# Substitutions in a minibinder against a DUF1320 protein

A loop tyrosine, next to a histidine and a methionine, marks the binding site on this target, a DUF1320 domain-containing protein from Sphingobacteriaceae. The site also includes hydrophobic helical surfaces and a second loop bearing two valines. All structures and outcomes here come from a structural model and, though plausible, are experimentally unverified.

Target sequence: MDFITKQDFLTHMYEGSIDAISDNDDEILNDAIATAMAEASGYLSRFNTDIIFISEDKIKYANLRTYIKDMSKWHFINICNVNVDFEIAEKRYKAAIAELGKIQSGRTVPKGWPLAEEDFSGGVFSVTSRTKRGNYF

Starting binder, 80 residues: SPEESRKEFEAFIEEVQRLLKEGDDEAIEKAQKLMEEYKKKNISEEIRKDLLKQVGALIFMNEHEELVKVLHDFFEEVMQ

A model of the two together, with the target as the first chain:
Amino acid sequence: MDFITKQDFLTHMYEGSIDAISDNDDEILNDAIATAMAEASGYLSRFNTDIIFISEDKIKYANLRTYIKDMSKWHFINICNVNVDFEIAEKRYKAAIAELGKIQSGRTVPKGWPLAEEDFSGGVFSVTSRTKRGNYF
Amino acid sequence: SPEESRKEFEAFIEEVQRLLKEGDDEAIEKAQKLMEEYKKKNISEEIRKDLLKQVGALIFMNEHEELVKVLHDFFEEVMQ
Repeated sequence: MDFITKQDFLTHMYEGSIDAISDNDDEILNDAIATAMAEASGYLSRFNTDIIFISEDKIKYANLRTYIKDMSKWHFINICNVNVDFEIAEKRYKAAIAELGKIQSGRTVPKGWPLAEEDFSGGVFSVTSRTKRGNYF
Repeated sequence: SPEESRKEFEAFIEEVQRLLKEGDDEAIEKAQKLMEEYKKKNISEEIRKDLLKQVGALIFMNEHEELVKVLHDFFEEVMQ
């Protein structure tokens, strides 16, 4: 189950509208969604996005889903090169990025989001230190 | 002529977009009348595809429930 799909846009963009914009190529919207999710993922390094993005709990992640949808819409219209004023879409994109920035910095603390796992590192130690070992001779 | 038809299309889209940015009830009524007049024109399949693309994008831009309904009704009429 994908975290965001074409169905998630059908409250504001009818399927016919999406098809007309993309010339019936669903891969364009899918590419826009993938771009937005990768972009959002960069702000979420403190969280376990492998768990978040497979979750079916749309209420728990409602704000994140909104941010990714707004970012997806922005990328979608830019890929499709339509000749209309995108001011509202750009505004929503910038607002979504700003909220993700607050989550990244800890200024906004999402309640109950799973934190990133540390088991793969065995803690925070970095055994691949870049320190040259001959220096203490 | 195809050149006149293309110019009419571009003028129509520009005026609809301008009216939708104004967004008050009077502008919405003017946009509806413009759409009613434009749909009577005999347009090429190329222009029809561009029209649906541009109107679809206008639907995408607008989250105002009344504006979206107006645009969607027009979109569906052109699709017929």

Each step is compared with the working design, the best so far, and substitutions are discarded unless described as kept. Residues belong to the binder unless assigned to the target.

## Step 1: His72→Asn

His72→Asn is predicted to be neutral. Both side chains rest against target Tyr14 from helix 4, so the smaller amide appears to replace the ring adequately.

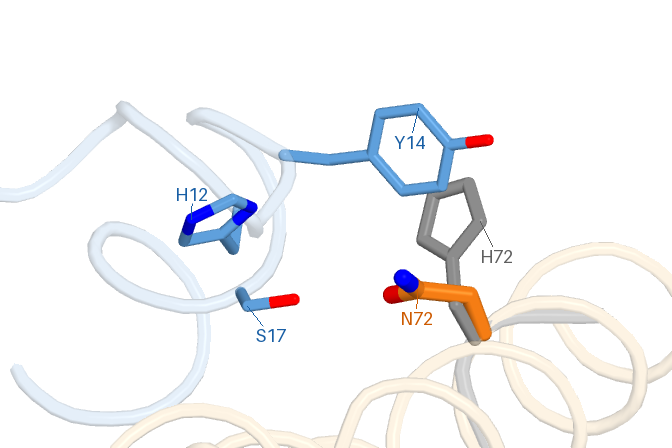
His72→Asn, with the old side chain gray, the new one orange, and target His12, Tyr14 and Ser17 blue. In every panel, a dashed line is a polar contact in that particular model; the text goes by what most predictions agree on, which may be fewer bonds.

## Step 2: Gln17→Ser + Gln54→Arg + Met61→Arg

This combination greatly underperforms in silico. Beforehand, both glutamines touch target Val84, Gln17 hydrogen-bonds to the target's Asp85 backbone, and Met61 grazes target Ile88. The variant cannot be placed reliably, and no single substitution can be blamed.

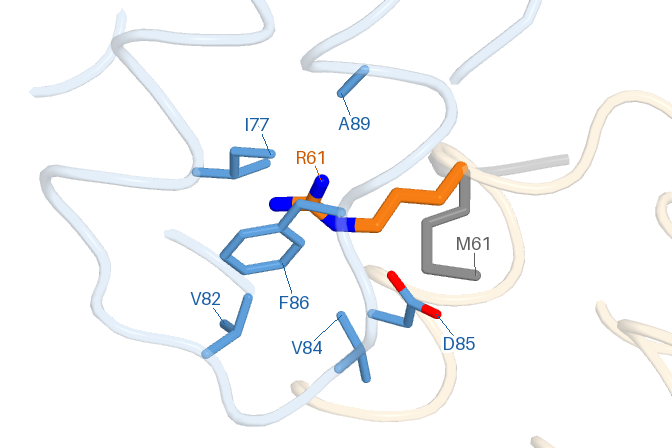
Met61→Arg, overlaid on the earlier pose, with target Ile77, Val84, Phe86 and Ala89.

## Step 3: Gln54→Arg

Alone, Gln54→Arg is computed to be favorable and is kept. This helix 3 position retains its packing against target Asn83 and Val84 and adds a hydrogen bond to the backbone of the former. Arginine's long reach plausibly suits that loop, although Lys53 loses its contacts with target Cys80 and Val82.

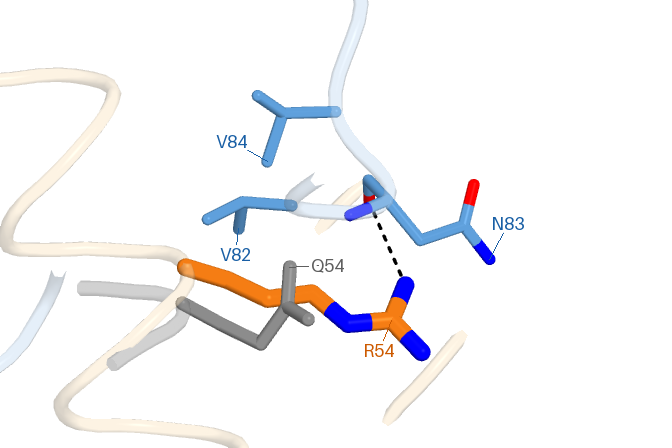
Gln54→Arg beside target Val82, Asn83 and Val84.

## Step 4: Lys21→Ala + Ala57→Leu

The pair is predicted to be strongly deleterious, leaving no dependable binding arrangement. Alanine cannot make the salt bridges from Lys21, in helix 1, to target Asp85 and Glu87. Leucine may also crowd the spot where Ala57 meets target Ile21 and Val82. Either change could be responsible.

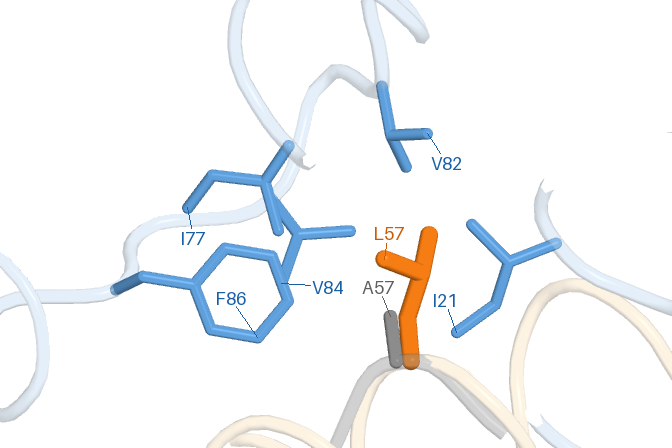
Ala57→Leu among target Ile21, Ile77, Val82 and Val84.

## Step 5: Glu77→Lys

Glu77→Lys is expected to hurt greatly. Neither side chain consistently reaches the target from helix 4, and Lys53 even regains target Val82. The contacts do not explain the cost of this charge reversal.

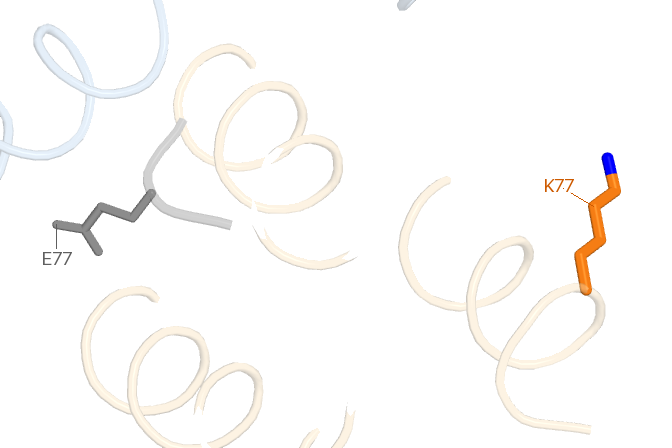
Glu77→Lys, with the old binder overlaid on the new pose and no target residue close enough to draw.

## Step 6: His72→Met

His72→Met underperforms in silico. Histidine has no persistent contact in the working design, whereas methionine meets target Met13, and Lys53 gains target Ile21 and Val82. Added hydrophobic contact is apparently not enough to help.

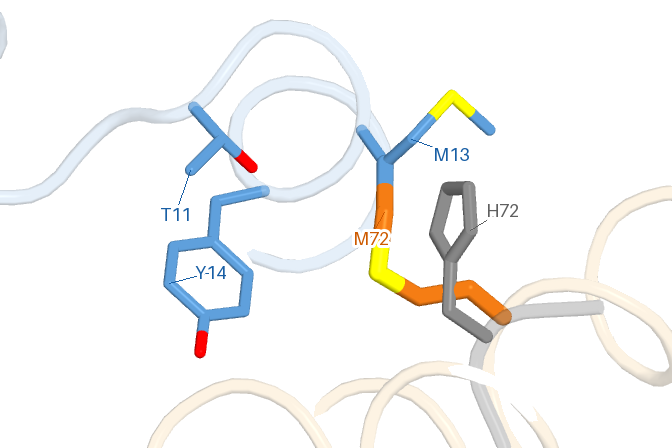
His72→Met near target Thr11, Met13 and Tyr14.

## Step 7: Lys53→Asn

The Lys53→Asn variant is expected to be a weaker binder. This helix 3 position trades a salt bridge with target Asp23 for contact with target Val82. The lost charge pair may outweigh both this and new packing by Lys21 and Ile59.

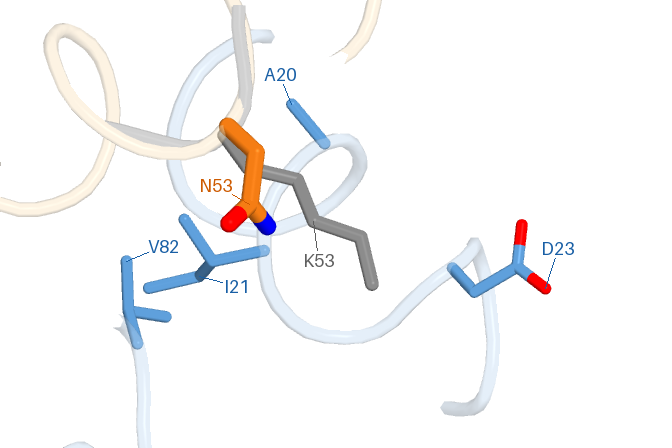
Lys53→Asn with target Ala20, Ile21, Asp23 and Val82.

## Step 8: Phe60→Ile + Val68→Ala

Together these make little computed difference. Ile60, in helix 3, keeps target Ile21, Phe76 and Ile77, loses target Phe9 and Ile18, and gains target Tyr14, suggesting that this hydrophobic patch does not require a ring. Position 68 has no lasting contact either way.

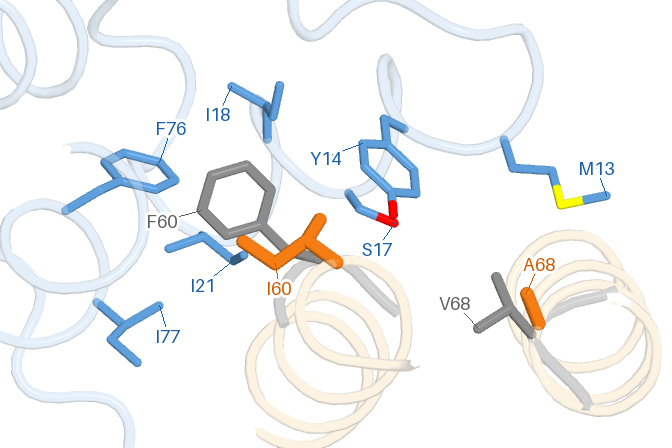
Phe60→Ile + Val68→Ala with target Tyr14, Ile21, Phe76 and Ile77.

## Step 9: Arg54→Ser

Arg54→Ser is computed to be unfavorable. Serine only brushes target Asn83 and Val84 and loses the backbone hydrogen bond. The order of arginine, then glutamine, fits the same idea: this position benefits from a long hydrogen-bond donor.

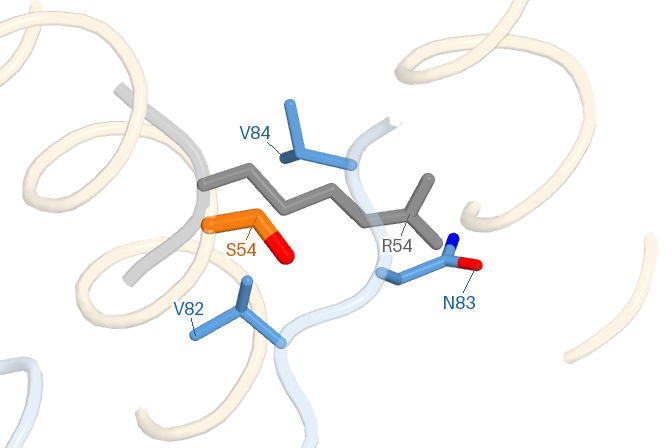
Arg54→Ser beside target Val82, Asn83 and Val84.

## Step 10: Ile59→His + His72→Val

In silico, this pair underperforms by a wide margin, and its position on the target becomes uncertain. Ile59 only skims target Met13 and Ser17, and His72 has no regular partner, so the earlier contacts offer little explanation.

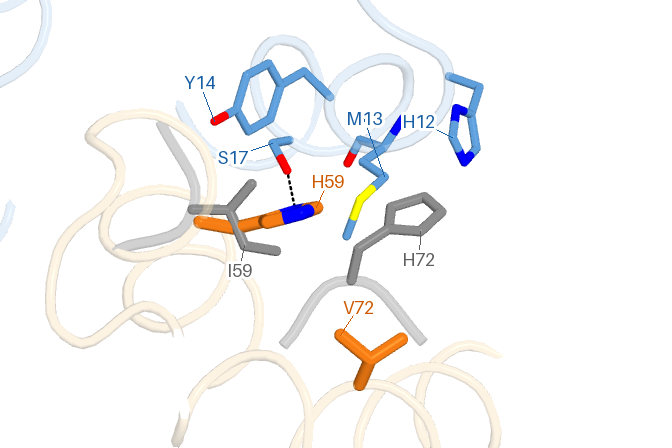
Ile59→His + His72→Val near target His12, Met13, Tyr14 and Ser17.

## Step 11: His72→Asn + Met79→Ala

These helix 4 substitutions are predicted to be beneficial, and both are kept. Asn72 and Glu76 now lie against target Tyr14, while position 79 makes no sustained contact before or after. Because Asn72 alone is neutral in the starting design, the gain may depend on Ala79 or on the Arg54 background.

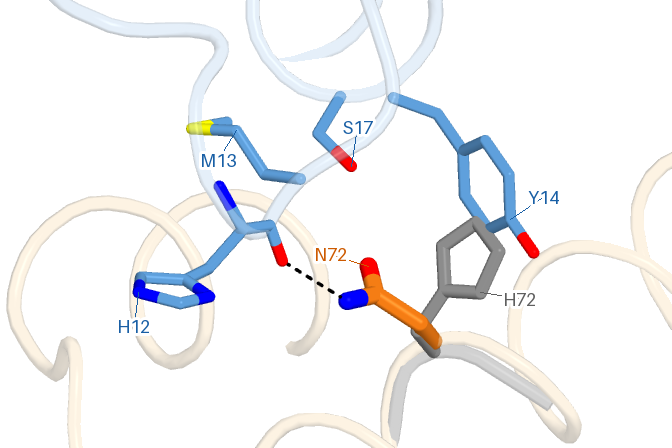
His72→Asn with target His12, Met13, Tyr14 and Ser17.

## Step 12: Val16→Ile + Phe60→Leu

The predicted effect of this pair is neutral. Leu60 gives up target Phe9, Ile18 and Ile77 but still covers target Met13, Ile21, Lys73 and Phe76, again suggesting that an aliphatic side chain suffices. Position 16, in helix 1, stays out of steady contact.

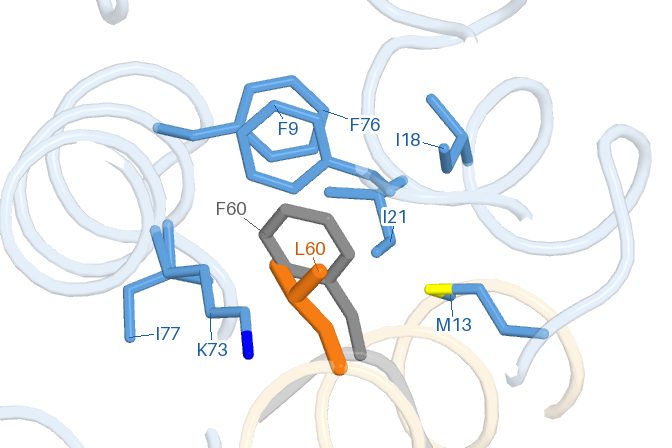
Phe60→Leu among target Phe9, Met13, Ile21, Lys73 and Phe76.

## Step 13: Gln17→Phe + Lys21→Arg + Asn72→Asp

This variant is expected to be a much weaker binder. Phe17 still touches target Val84 but loses the hydrogen bond to the target's Asp85 backbone. Arg21 keeps the positive charge yet forms neither of lysine's salt bridges, and Asp72 leaves target Tyr14. These losses cannot be weighed separately.

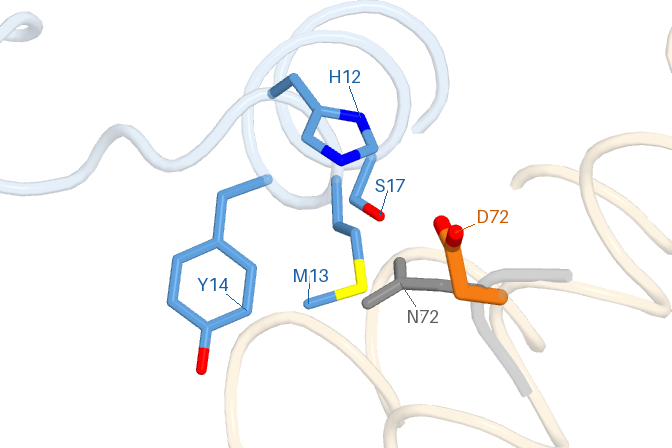
Asn72→Asp near target His12, Met13, Tyr14 and Ser17.

## Step 14: Phe60→Leu + Met61→Ile + Glu76→Asp

The trio outperforms the working design in silico and is kept. Ile61, in helix 3, retains target Ile77 and Ala89 and exchanges target Phe86 for Ile88. Leu60 covers the same patch as in step 12, and Asp76 stays on target Tyr14. Elsewhere, Glu63 gains target His12 and Lys53 loses its salt bridge. The branched side chains may fit better together, but no individual contribution is isolated.

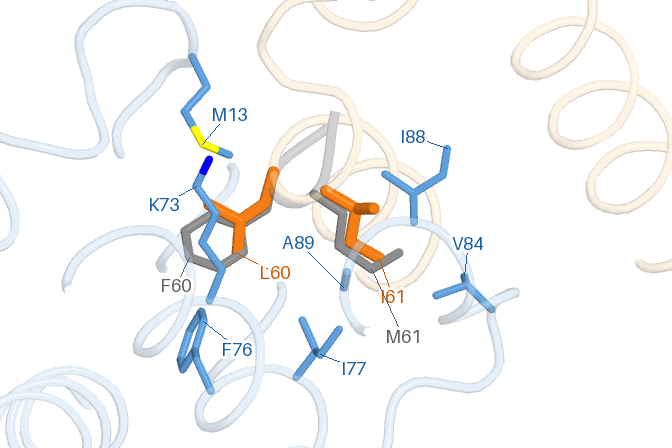
Phe60→Leu + Met61→Ile with target Met13, Phe76, Ile77, Ile88 and Ala89.

## Step 15: Lys39→Leu

Lys39→Leu is computed to be highly unfavorable, and no trustworthy complex emerges. Lys39, in helix 2, has no regular target contact, so the cause may lie in the binder's own fold or surface.

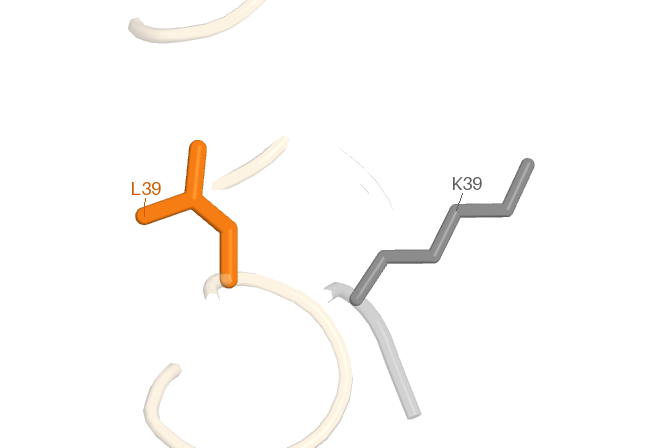
Lys39→Leu, overlaid on the earlier pose, with no target residue close enough to draw.

## Step 16: Asn72→Met

Asn72→Met is expected to hurt. Methionine touches target Met13 and Tyr14 but loses asparagine's hydrogen bond to the target's His12 backbone, while Ile59 and Leu60 lose target Met13. Together with step 6, this suggests that a compact polar residue suits the position better than a long hydrophobic one.

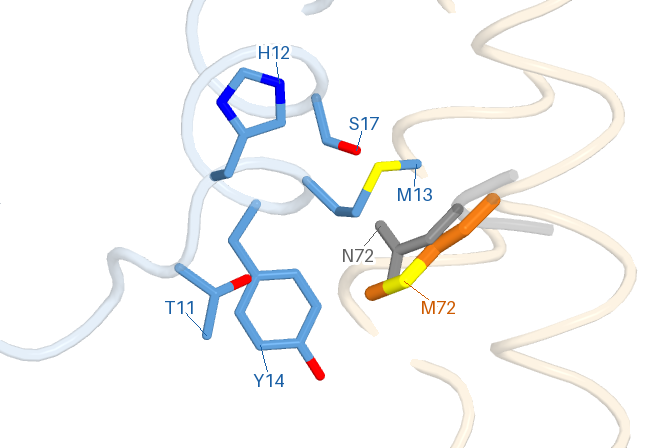
Asn72→Met beside target His12, Met13 and Tyr14.

## Step 17: Glu45→Asp + Asn62→Thr + Asn72→Gln

This set is predicted to be severely deleterious. Gln72, one methylene longer, loses the hydrogen bond to target His12 and only grazes that loop. In helix 3, position 45 has no consistent contact, and position 62 loses a faint one with target Ile88. Glu63 also switches its salt bridge from target Lys73 to Arg92. Gln72 is a plausible but unproven cause.

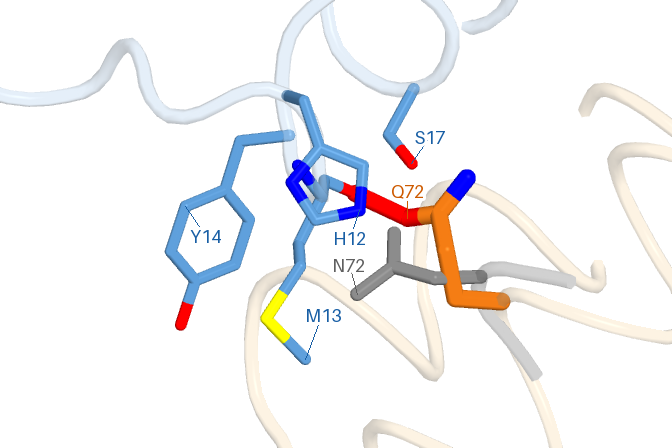
Asn72→Gln with target His12, Met13, Tyr14 and Ser17.

## Step 18: Ala31→Leu + Lys39→Leu

These helix 2 substitutions underperform sharply in silico, without a reliable placement on the target. Neither original residue makes a steady contact. Leu39 alone has a similar effect in step 15, and Leu31 does not rescue it.

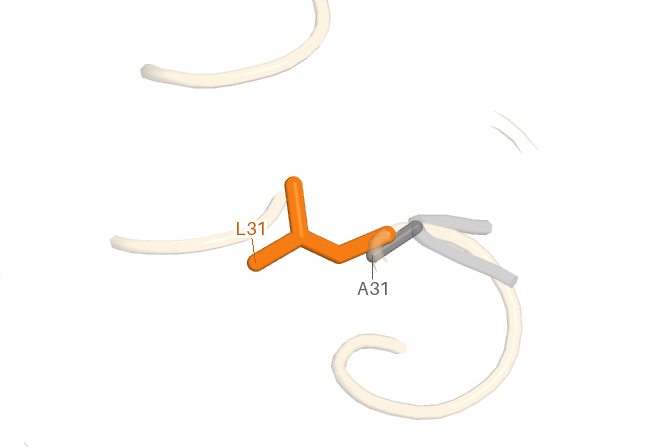
Ala31→Leu, overlaid on the earlier pose, with no target residue close enough to draw.

## The accumulated substitutions

The best design carries Gln54→Arg + Phe60→Leu + Met61→Ile + His72→Asn + Glu76→Asp + Met79→Ala. It far outperforms the starting design in silico, and its interface is modelled with confidence.

Final sequence: SPEESRKEFEAFIEEVQRLLKEGDDEAIEKAQKLMEEYKKKNISEEIRKDLLKRVGALILINEHEELVKVLNDFFDEVAQ

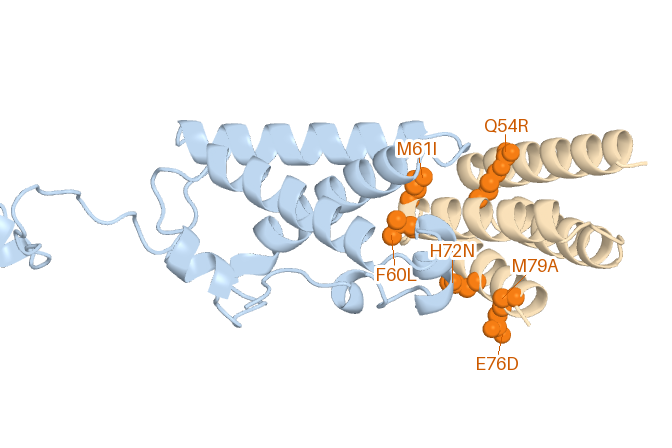
The final complex, with the target pale blue, the binder pale orange and the substituted side chains as orange spheres.

The predictions favor a hydrophobic center on helix 3. Leu60 and Ile61 cover target Ile21, Phe76, Ile77 and Ile88, with small Ala57 and Leu58 against the target's loop valines. Position 60 appears to accept either aromatic or branched aliphatic residues.

Around this center, they favor polar side chains of the appropriate reach. Gln17, Arg54 and Asn72 hydrogen-bond to the target backbone at Asp85, Asn83 and His12, respectively. Lys21 pairs with target Asp85 and Glu87, and Glu63 with target Lys73. Lys53 and Phe75 lie against target Ala20, and Asp76 against target Tyr14.

The predictions disfavor serine at binder position 54, asparagine at 53 and methionine at 72, as well as lysine at 77 and leucine at 39, although those two positions show no steady target contact. Replacing Gln17 or Lys21 and enlarging Ala57 also look risky, though only on the evidence of combined substitutions.